# Designing a nanobody against Immunity protein 53

Target, Immunity protein 53 from Bacillales: MRKYVKLEVPEVNIHPLRITEGWKVNYNNFFEIDPRNLEPDDDCWFMFTESLLQLYHEKSSITLDLGWNLDISPDGNYLVWIIKNMDWENPIHEFTSDNYKKVIEYIEFHLKQITFTW

Starting nanobody: EVQLVESGGGVVQPGGSLRLSCAASGFIFPQYGMYWYRQAAGIERELIAAILKKGRKKYVDSVKGRFTISRDNSENTMYLQMNSLRAEDTGLYYCARPKILGALVLTDSDLIWGQGTLVTVSS

The predicted pose of the binder on its target:
């Protein structure tokens, strides 16, 4: 287990998601870091936790939740759940990938579709 | 208010089993990953198992294969089934959750803790 470290990773920016109308940002730590470009010992892996992004669309009562499914591990993947009515037991959509661009495309597609539908 | 209450600790012989519980209240339990830590006398608390909010489980090598973490979101309870217990498993066992949802957890002060339950493995 890695000892306590002060965050010594490079300063990085939040990815500028195209968040459509009606979505509230509960939190956003989805940084512009492509995990495919990181060496296994890169300190940027500390930024890869299960709670990267959570968006809530009040009109539909839908939550979109993005995380990394194996905290701080290069062996993990992005995992997106789309949840209706806070029913975390039965997500209505699930997507997993280690591909940063595919995750962005998946998220932005569903943000637009939900805004349009509701 | 947020509360985490551990139970199920006790005295057991080597090779024995115990099941710990962590009863949670005051927050939306399914939104949080949950952790088990343990602390031997004179040593810092160490993470031993985690169950992420989406169900992925993680263990340190010393307990892998012997301990099983689980959760029941309908009862707001996390569990740790401990089998094949060894003397080195003796210590206080704490459950924890992140203090702030979405924030990075780097130190003990980034977590909300239970009061702990004592496990003693002795011959």
């Amino acid at each position: 287990m890695r000892k306590y470290v002060k965050l010594e990773v490079p300063e990085v920016n939040i990815h500028p998601l195209r968040i459509t109308e009606g979505w509230k940002v509960n939190y956003n730590n989805f940084f512009e870091i492509d995990p495919r470009n990181l060496e296994p010992d890169d300190d940027c892996w500390f930024m890869f936790t299960e709670s990267l992004l959570q968006l809530y669309h009040e009109k539909s009562s839908i939550t979109l939740d993005l995380g990394w499914n194996l905290d701080i591990s290069p062996d993990g993947n992005y995992l997106v759940w789309i949840i209706k009515n806070m029913d975390w037991e039965n997500p209505i959509h699930e997507f997993t990938s280690d591909n940063y661009k595919k995750v962005i495309e998946y998220i932005e597609f569903h943000l637009k579709q939900i805004t349009f539908t509701w | 208010e947020v509360q985490l209450v551990e139970s199920g600790g006790g005295v057991v012989q080597p090779g024995g089993s115990l099941r710990l519980s962590c009863a949670a209240s005051g927050f939306i339990f399914p939104q949080y990953g949950m952790y088990w830590y343990r602390q031997a006398a004179g040593i810092e608390r160490e993470l031993i198992a985690a169950i992420l909010k989406k169900g992925r489980k993680k263990y340190v090598d010393s307990v892998k294969g012997r301990f099983t973490i689980s959760r029941d979101n309908s009862e707001n309870t996390m569990y740790l089934q401990m089998n094949s217990l060894r003397a080195e498993d003796t210590g206080l066992y704490y459950c924890a959750r992140p203090k702030i949802l979405g924030a990075l957890v780097l130190t003990d002060s980034d977590l909300i803790w239970g009061q702990g339950t004592l496990v003693t493995v002795s011959s």

The target site mixes acidic residues (E50, D65, D71, E89) with aromatic ones (Y4, Y27, W81, W88), spread over strands and loops. All three nanobody binding loops, CDR1 to CDR3, reach it.

Every structure and binding outcome here is computed rather than measured. Residues belong to the nanobody unless marked as the target's, and numbering runs sequentially along each chain. Swaps carry forward only when a variant becomes the current lead.

## 1. Positions 52 and 56

Problem: If we swap L to D at position 52 and R to I at position 56, do we lose affinity?

Solution: No, predicted affinity is kept, and the start remains the lead. In CDR2, D52 puts a negative charge beside target E50, while I56 rests against target N69. New salt bridges, K53 to target E50 and K58 to target D71, may offset the repulsion.

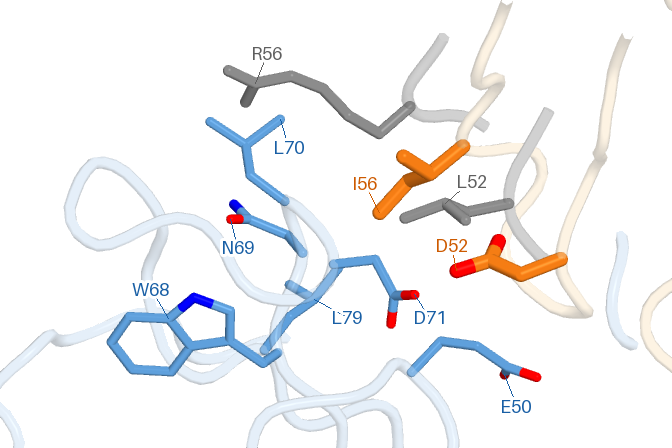
L to D at position 52 and R to I at position 56 near target E50 and N69, with old side chains gray, new ones orange and target residues blue. In every panel, a dashed line is a polar contact in that particular model; the discussion ignores those that don't recur across predictions.

## 2. Positions 104 and 106

Problem: What is the binding outcome of L to N at position 104 with L to Y at position 106?

Solution: A predicted improvement, making this the current lead. In CDR3, N104 hydrogen-bonds to target T49, which leucine only grazed. Position 106 trades target L7 for target Y4, pairing two aromatics. Either swap could be responsible.

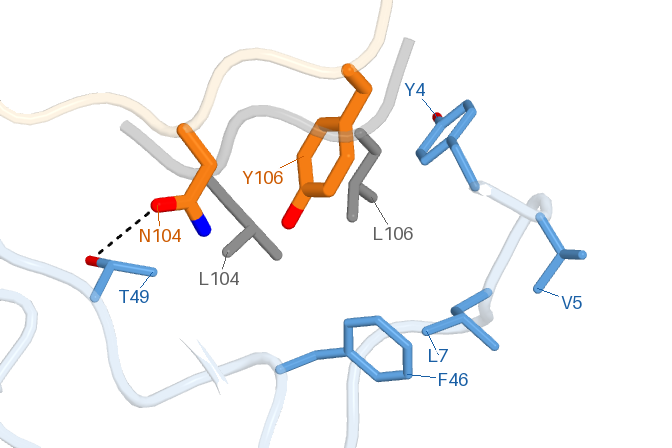
L to N at position 104 and L to Y at position 106, with target Y4, L7 and T49.

## 3. Positions 53 and 56

Problem: Do K to V at position 53 and R to M at position 56 make the binder less effective?

Solution: Yes, it is predicted to be less effective. V53 cannot reproduce lysine's salt bridge to target D65 or its hydrogen bonds to target Y27 and S51. M56 drops a bond to the target N69 backbone. These polar losses in CDR2 probably explain the decline.

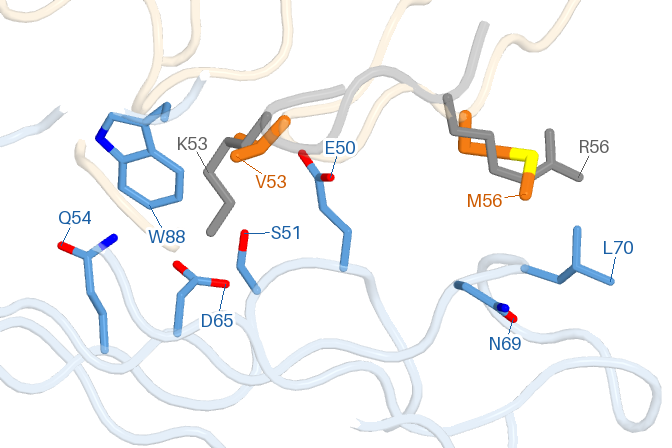
K to V at position 53 and R to M at position 56, with target S51, D65 and N69.

## 4. Positions 52 and 106

Problem: Where does L to K at position 52 with Y to L at position 106 land relative to the current lead?

Solution: On par in the model. K52 takes over the salt bridge to target D71 from K58, while L106 gives up the contact with target Y4. The effects may be small or may cancel.

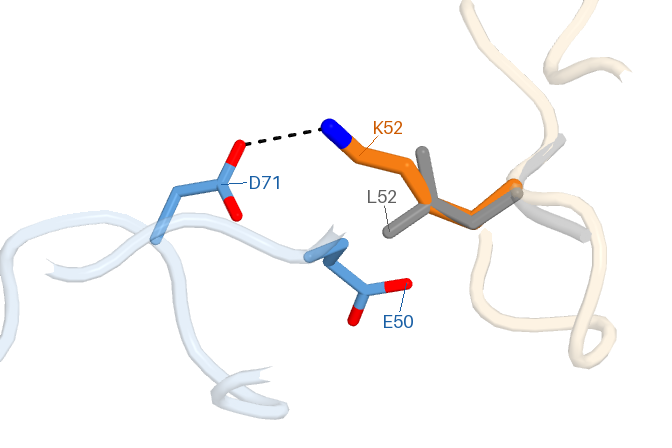
L to K at position 52, with target E50 and D71.

## 5. Positions 31 and 53

Problem: How does Q to W at position 31 with K to F at position 53 compare with the current lead in affinity?

Solution: It is predicted to fall far short. No reliable binding arrangement emerges. In the lead, Q31 of CDR1 hydrogen-bonds to target Q54 and K53 pairs with target D65, roles that bulky aromatics probably fill poorly.

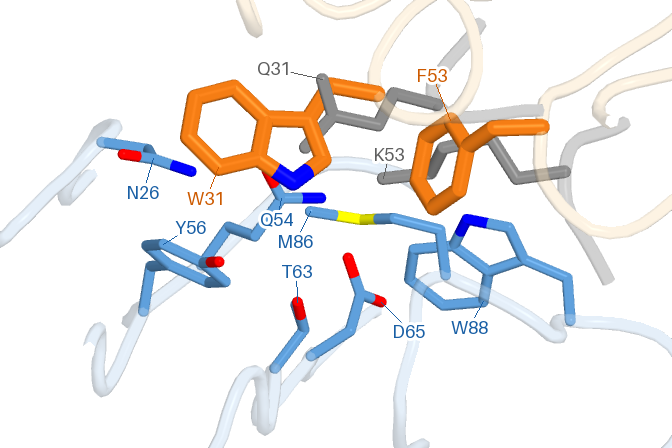
Q to W at position 31 and K to F at position 53, with target Q54, D65 and W88.

## 6. Positions 28, 54 and 102

Problem: If we swap I to L at position 28, K to P at position 54 and G to R at position 102, do we lose affinity?

Solution: Yes, predicted affinity falls steeply, and the nanobody's placement becomes uncertain. In the lead, I28 merely brushes target M86, K54 forms a salt bridge with target D65, and the G102 backbone bonds to target N29. Proline cannot keep that bridge, though no swap is isolated.

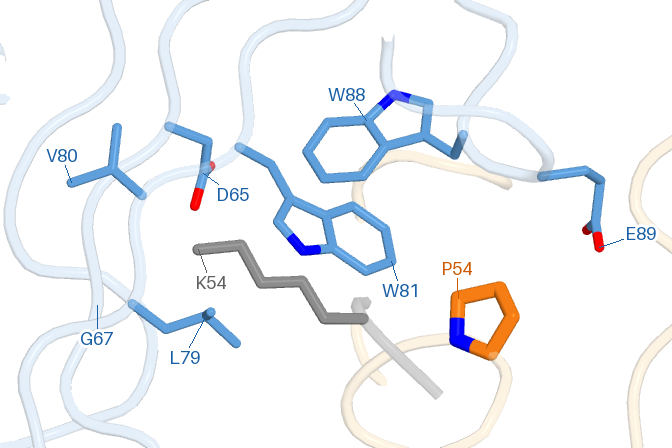
K to P at position 54, overlaid on the earlier pose, with target D65, L79 and W81.

## 7. Positions 52, 104 and 107

Problem: What is the binding outcome of L to H at position 52, N to S at position 104 and T to M at position 107?

Solution: A large predicted reduction. In the lead, L52 lies against target E50, N104 bonds to target T49, and T107 has no stable partner. The variant cannot be placed reliably, so the cause remains unclear.

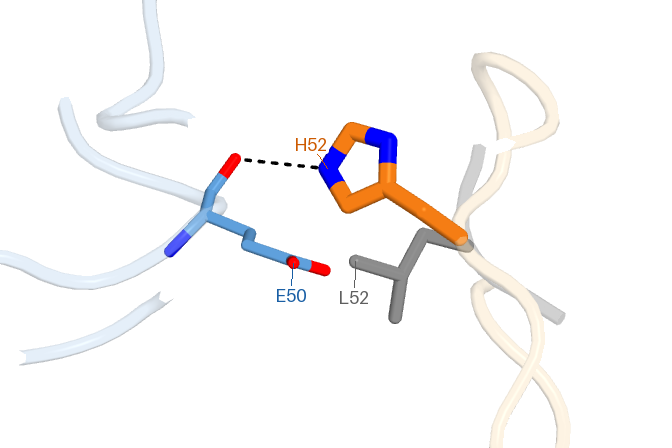
L to H at position 52, with target E50.

## 8. Positions 52, 54 and 101

Problem: Do L to Y at position 52, K to I at position 54 and L to M at position 101 make the binder less effective?

Solution: Yes, far less effective in the prediction. Y52 adds a hydrogen bond to target D71, and M101 reaches target N26 as well as Y27. I54 still touches target L79 and W81 but loses lysine's bonds to the target backbone and its salt bridge to target D65. That loss plausibly outweighs the additions.

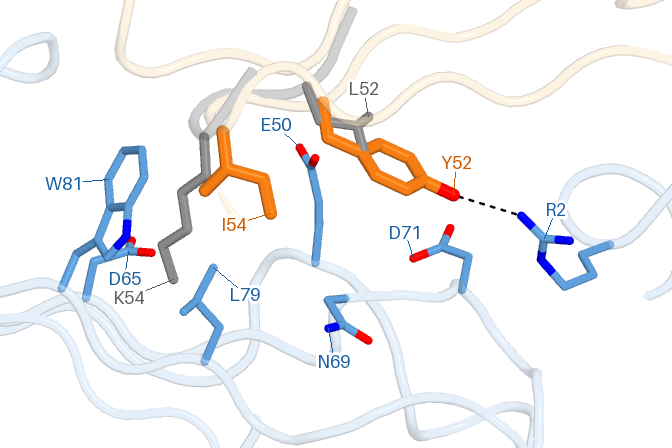
L to Y at position 52 and K to I at position 54, with target D65, D71 and W81.

## 9. Positions 54 and 58

Problem: Where does K to L at position 54 with K to Y at position 58 land relative to the current lead?

Solution: Far below it in predicted binding, with no trustworthy structure. The swaps remove two CDR2 charges that paired with target D65 and D71 respectively, a likely cost on this acidic surface.

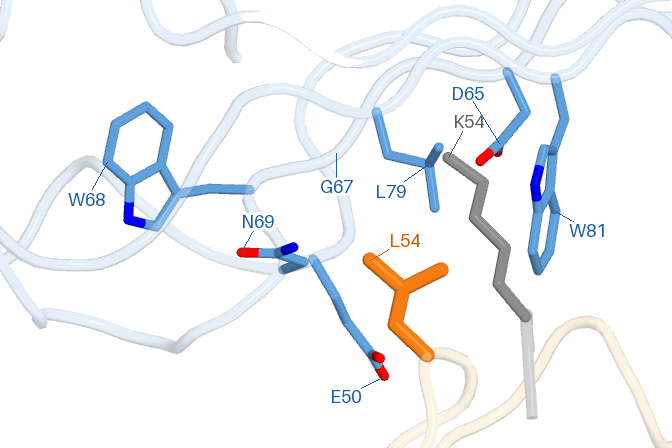
K to L at position 54, with target D65, L79 and W81.

## 10. Positions 30 and 106

Problem: How does P to A at position 30 with Y to W at position 106 compare with the current lead?

Solution: Its predicted affinity falls short. A30 keeps proline's contact with target W88, but neighboring Q31 loses its bond to target Q54. The larger W106 leaves target Y4 for target F46. Either disturbance could matter.

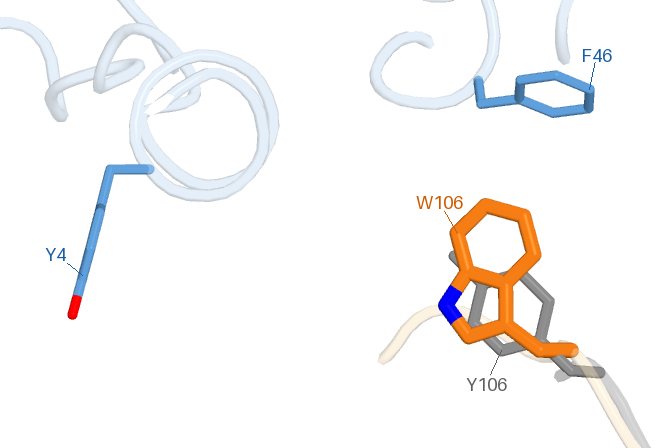
Y to W at position 106, with target Y4 and F46.

## 11. Positions 52 and 58

Problem: If we swap L to K at position 52 and K to Y at position 58, do we lose affinity?

Solution: No, we gain predicted affinity, and this becomes the current lead. K52 stays against target E50 and takes over the salt bridge to target D71, whose backbone Y58 hydrogen-bonds. The two may complement each other. Tolerance of Y58 here also suggests that losing K54 hurts variant 9.

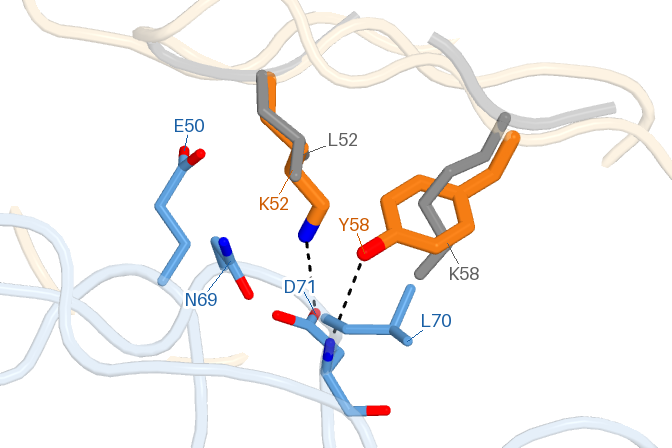
L to K at position 52 and K to Y at position 58, with target E50 and D71.

## 12. Positions 30 and 102

Problem: What is the binding outcome of P to Q at position 30 with G to K at position 102?

Solution: A large computed reduction. Q30 still meets target W88, but the nanobody shifts and N104 loses target T49. G102 sat near target Y27, N29 and S51, where lysine may not fit.

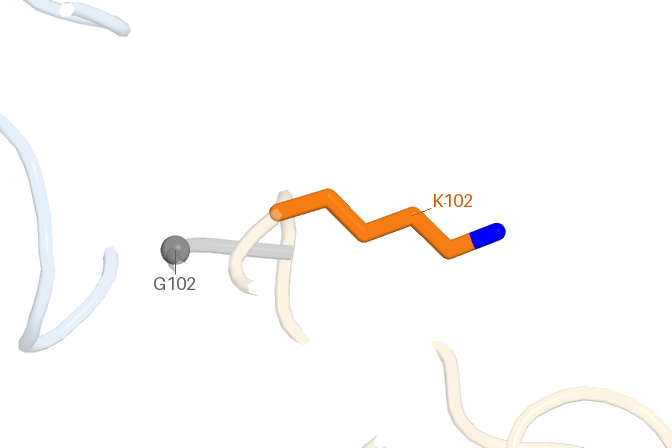
G to K at position 102, with the old binder overlaid on the new pose and no target residue close enough to draw.

## 13. Positions 31 and 107

Problem: Do Q to N at position 31 and T to S at position 107 make the binder less effective?

Solution: No, it is modelled as about equally effective, so the lead stands. The shorter amide of N31 leaves target W88 but still bonds to target Q54. Neither residue at 107 makes lasting contact.

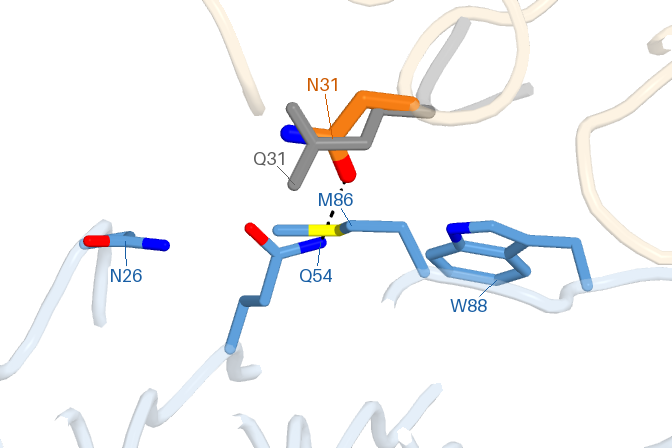
Q to N at position 31, with target Q54 and W88.

## 14. Positions 56, 104 and 107

Problem: Where do R to N at position 56, N to L at position 104 and T to F at position 107 land us?

Solution: Below the current lead in predicted binding. N56 exchanges contact with target L70 for a bond to the target N69 backbone, and F107 reaches target V5. Nonpolar L104 cannot hydrogen-bond to target T49, and Y58 loses its bond to target D71. These losses may dominate.

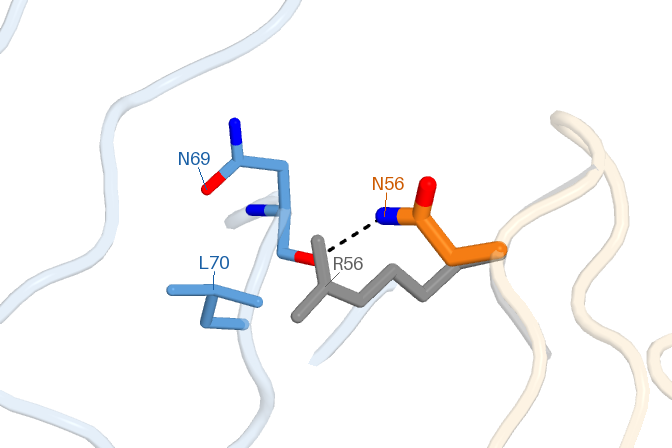
R to N at position 56, with target N69 and L70.

## 15. Positions 31, 103 and 105

Problem: How does combining Q to N at position 31, A to G at position 103 and V to Y at position 105 compare with the current lead?

Solution: It is predicted to outperform the lead and replaces it. N31 keeps the bond to target Q54, and position 103 still has no steady partner. Where valine made no stable contact, Y105 lies against target D71 and hydrogen-bonds to it. Y106 gains target F46 and I72, although N104 loses its bond to target T49. Y105 is a plausible contributor, but G103 may help by loosening the loop.

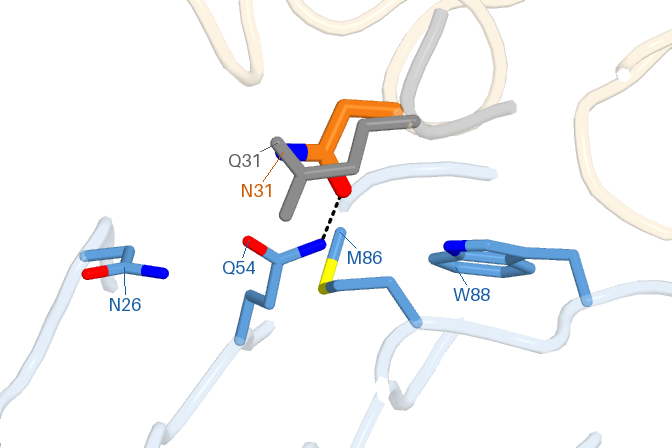
Q to N at position 31, with target N26, Q54 and W88.

## What this target wants

Variant 15 is the best overall, with predicted binding far better than the start and a confidently modelled interface. It carries N31, K52, Y58, G103, N104, Y105 and Y106.

Final nanobody: EVQLVESGGGVVQPGGSLRLSCAASGFIFPNYGMYWYRQAAGIERELIAAIKKKGRKYYVDSVKGRFTISRDNSENTMYLQMNSLRAEDTGLYYCARPKILGGNYYTDSDLIWGQGTLVTVSS

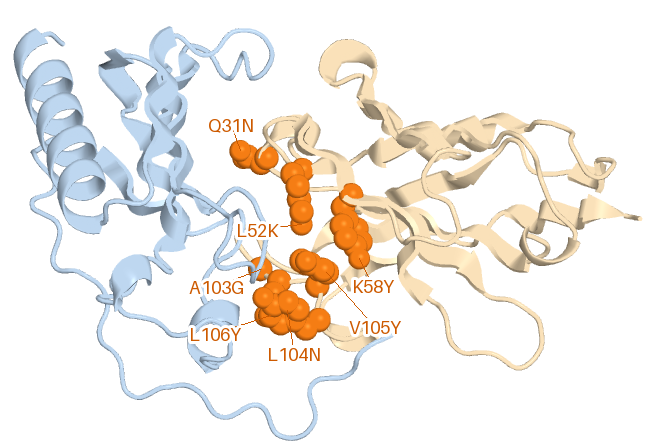
The final complex, with the target pale blue, the binder pale orange and side chains that differ from the start as orange spheres.

The predictions favor a positively charged CDR2, with K53 and K54 pairing with target D65 and K52 with target D71. They also favor an amide at 31 for target Q54, and tyrosines at 105 and 106 for target D71 and Y4. Y58 and N104 arrive in improved variants, but their hydrogen bonds do not persist in the final model.

The predictions argue against nonpolar replacements at 53 or 54, long charged side chains at 102, and replacing P30, though each of these swaps is tested only alongside others.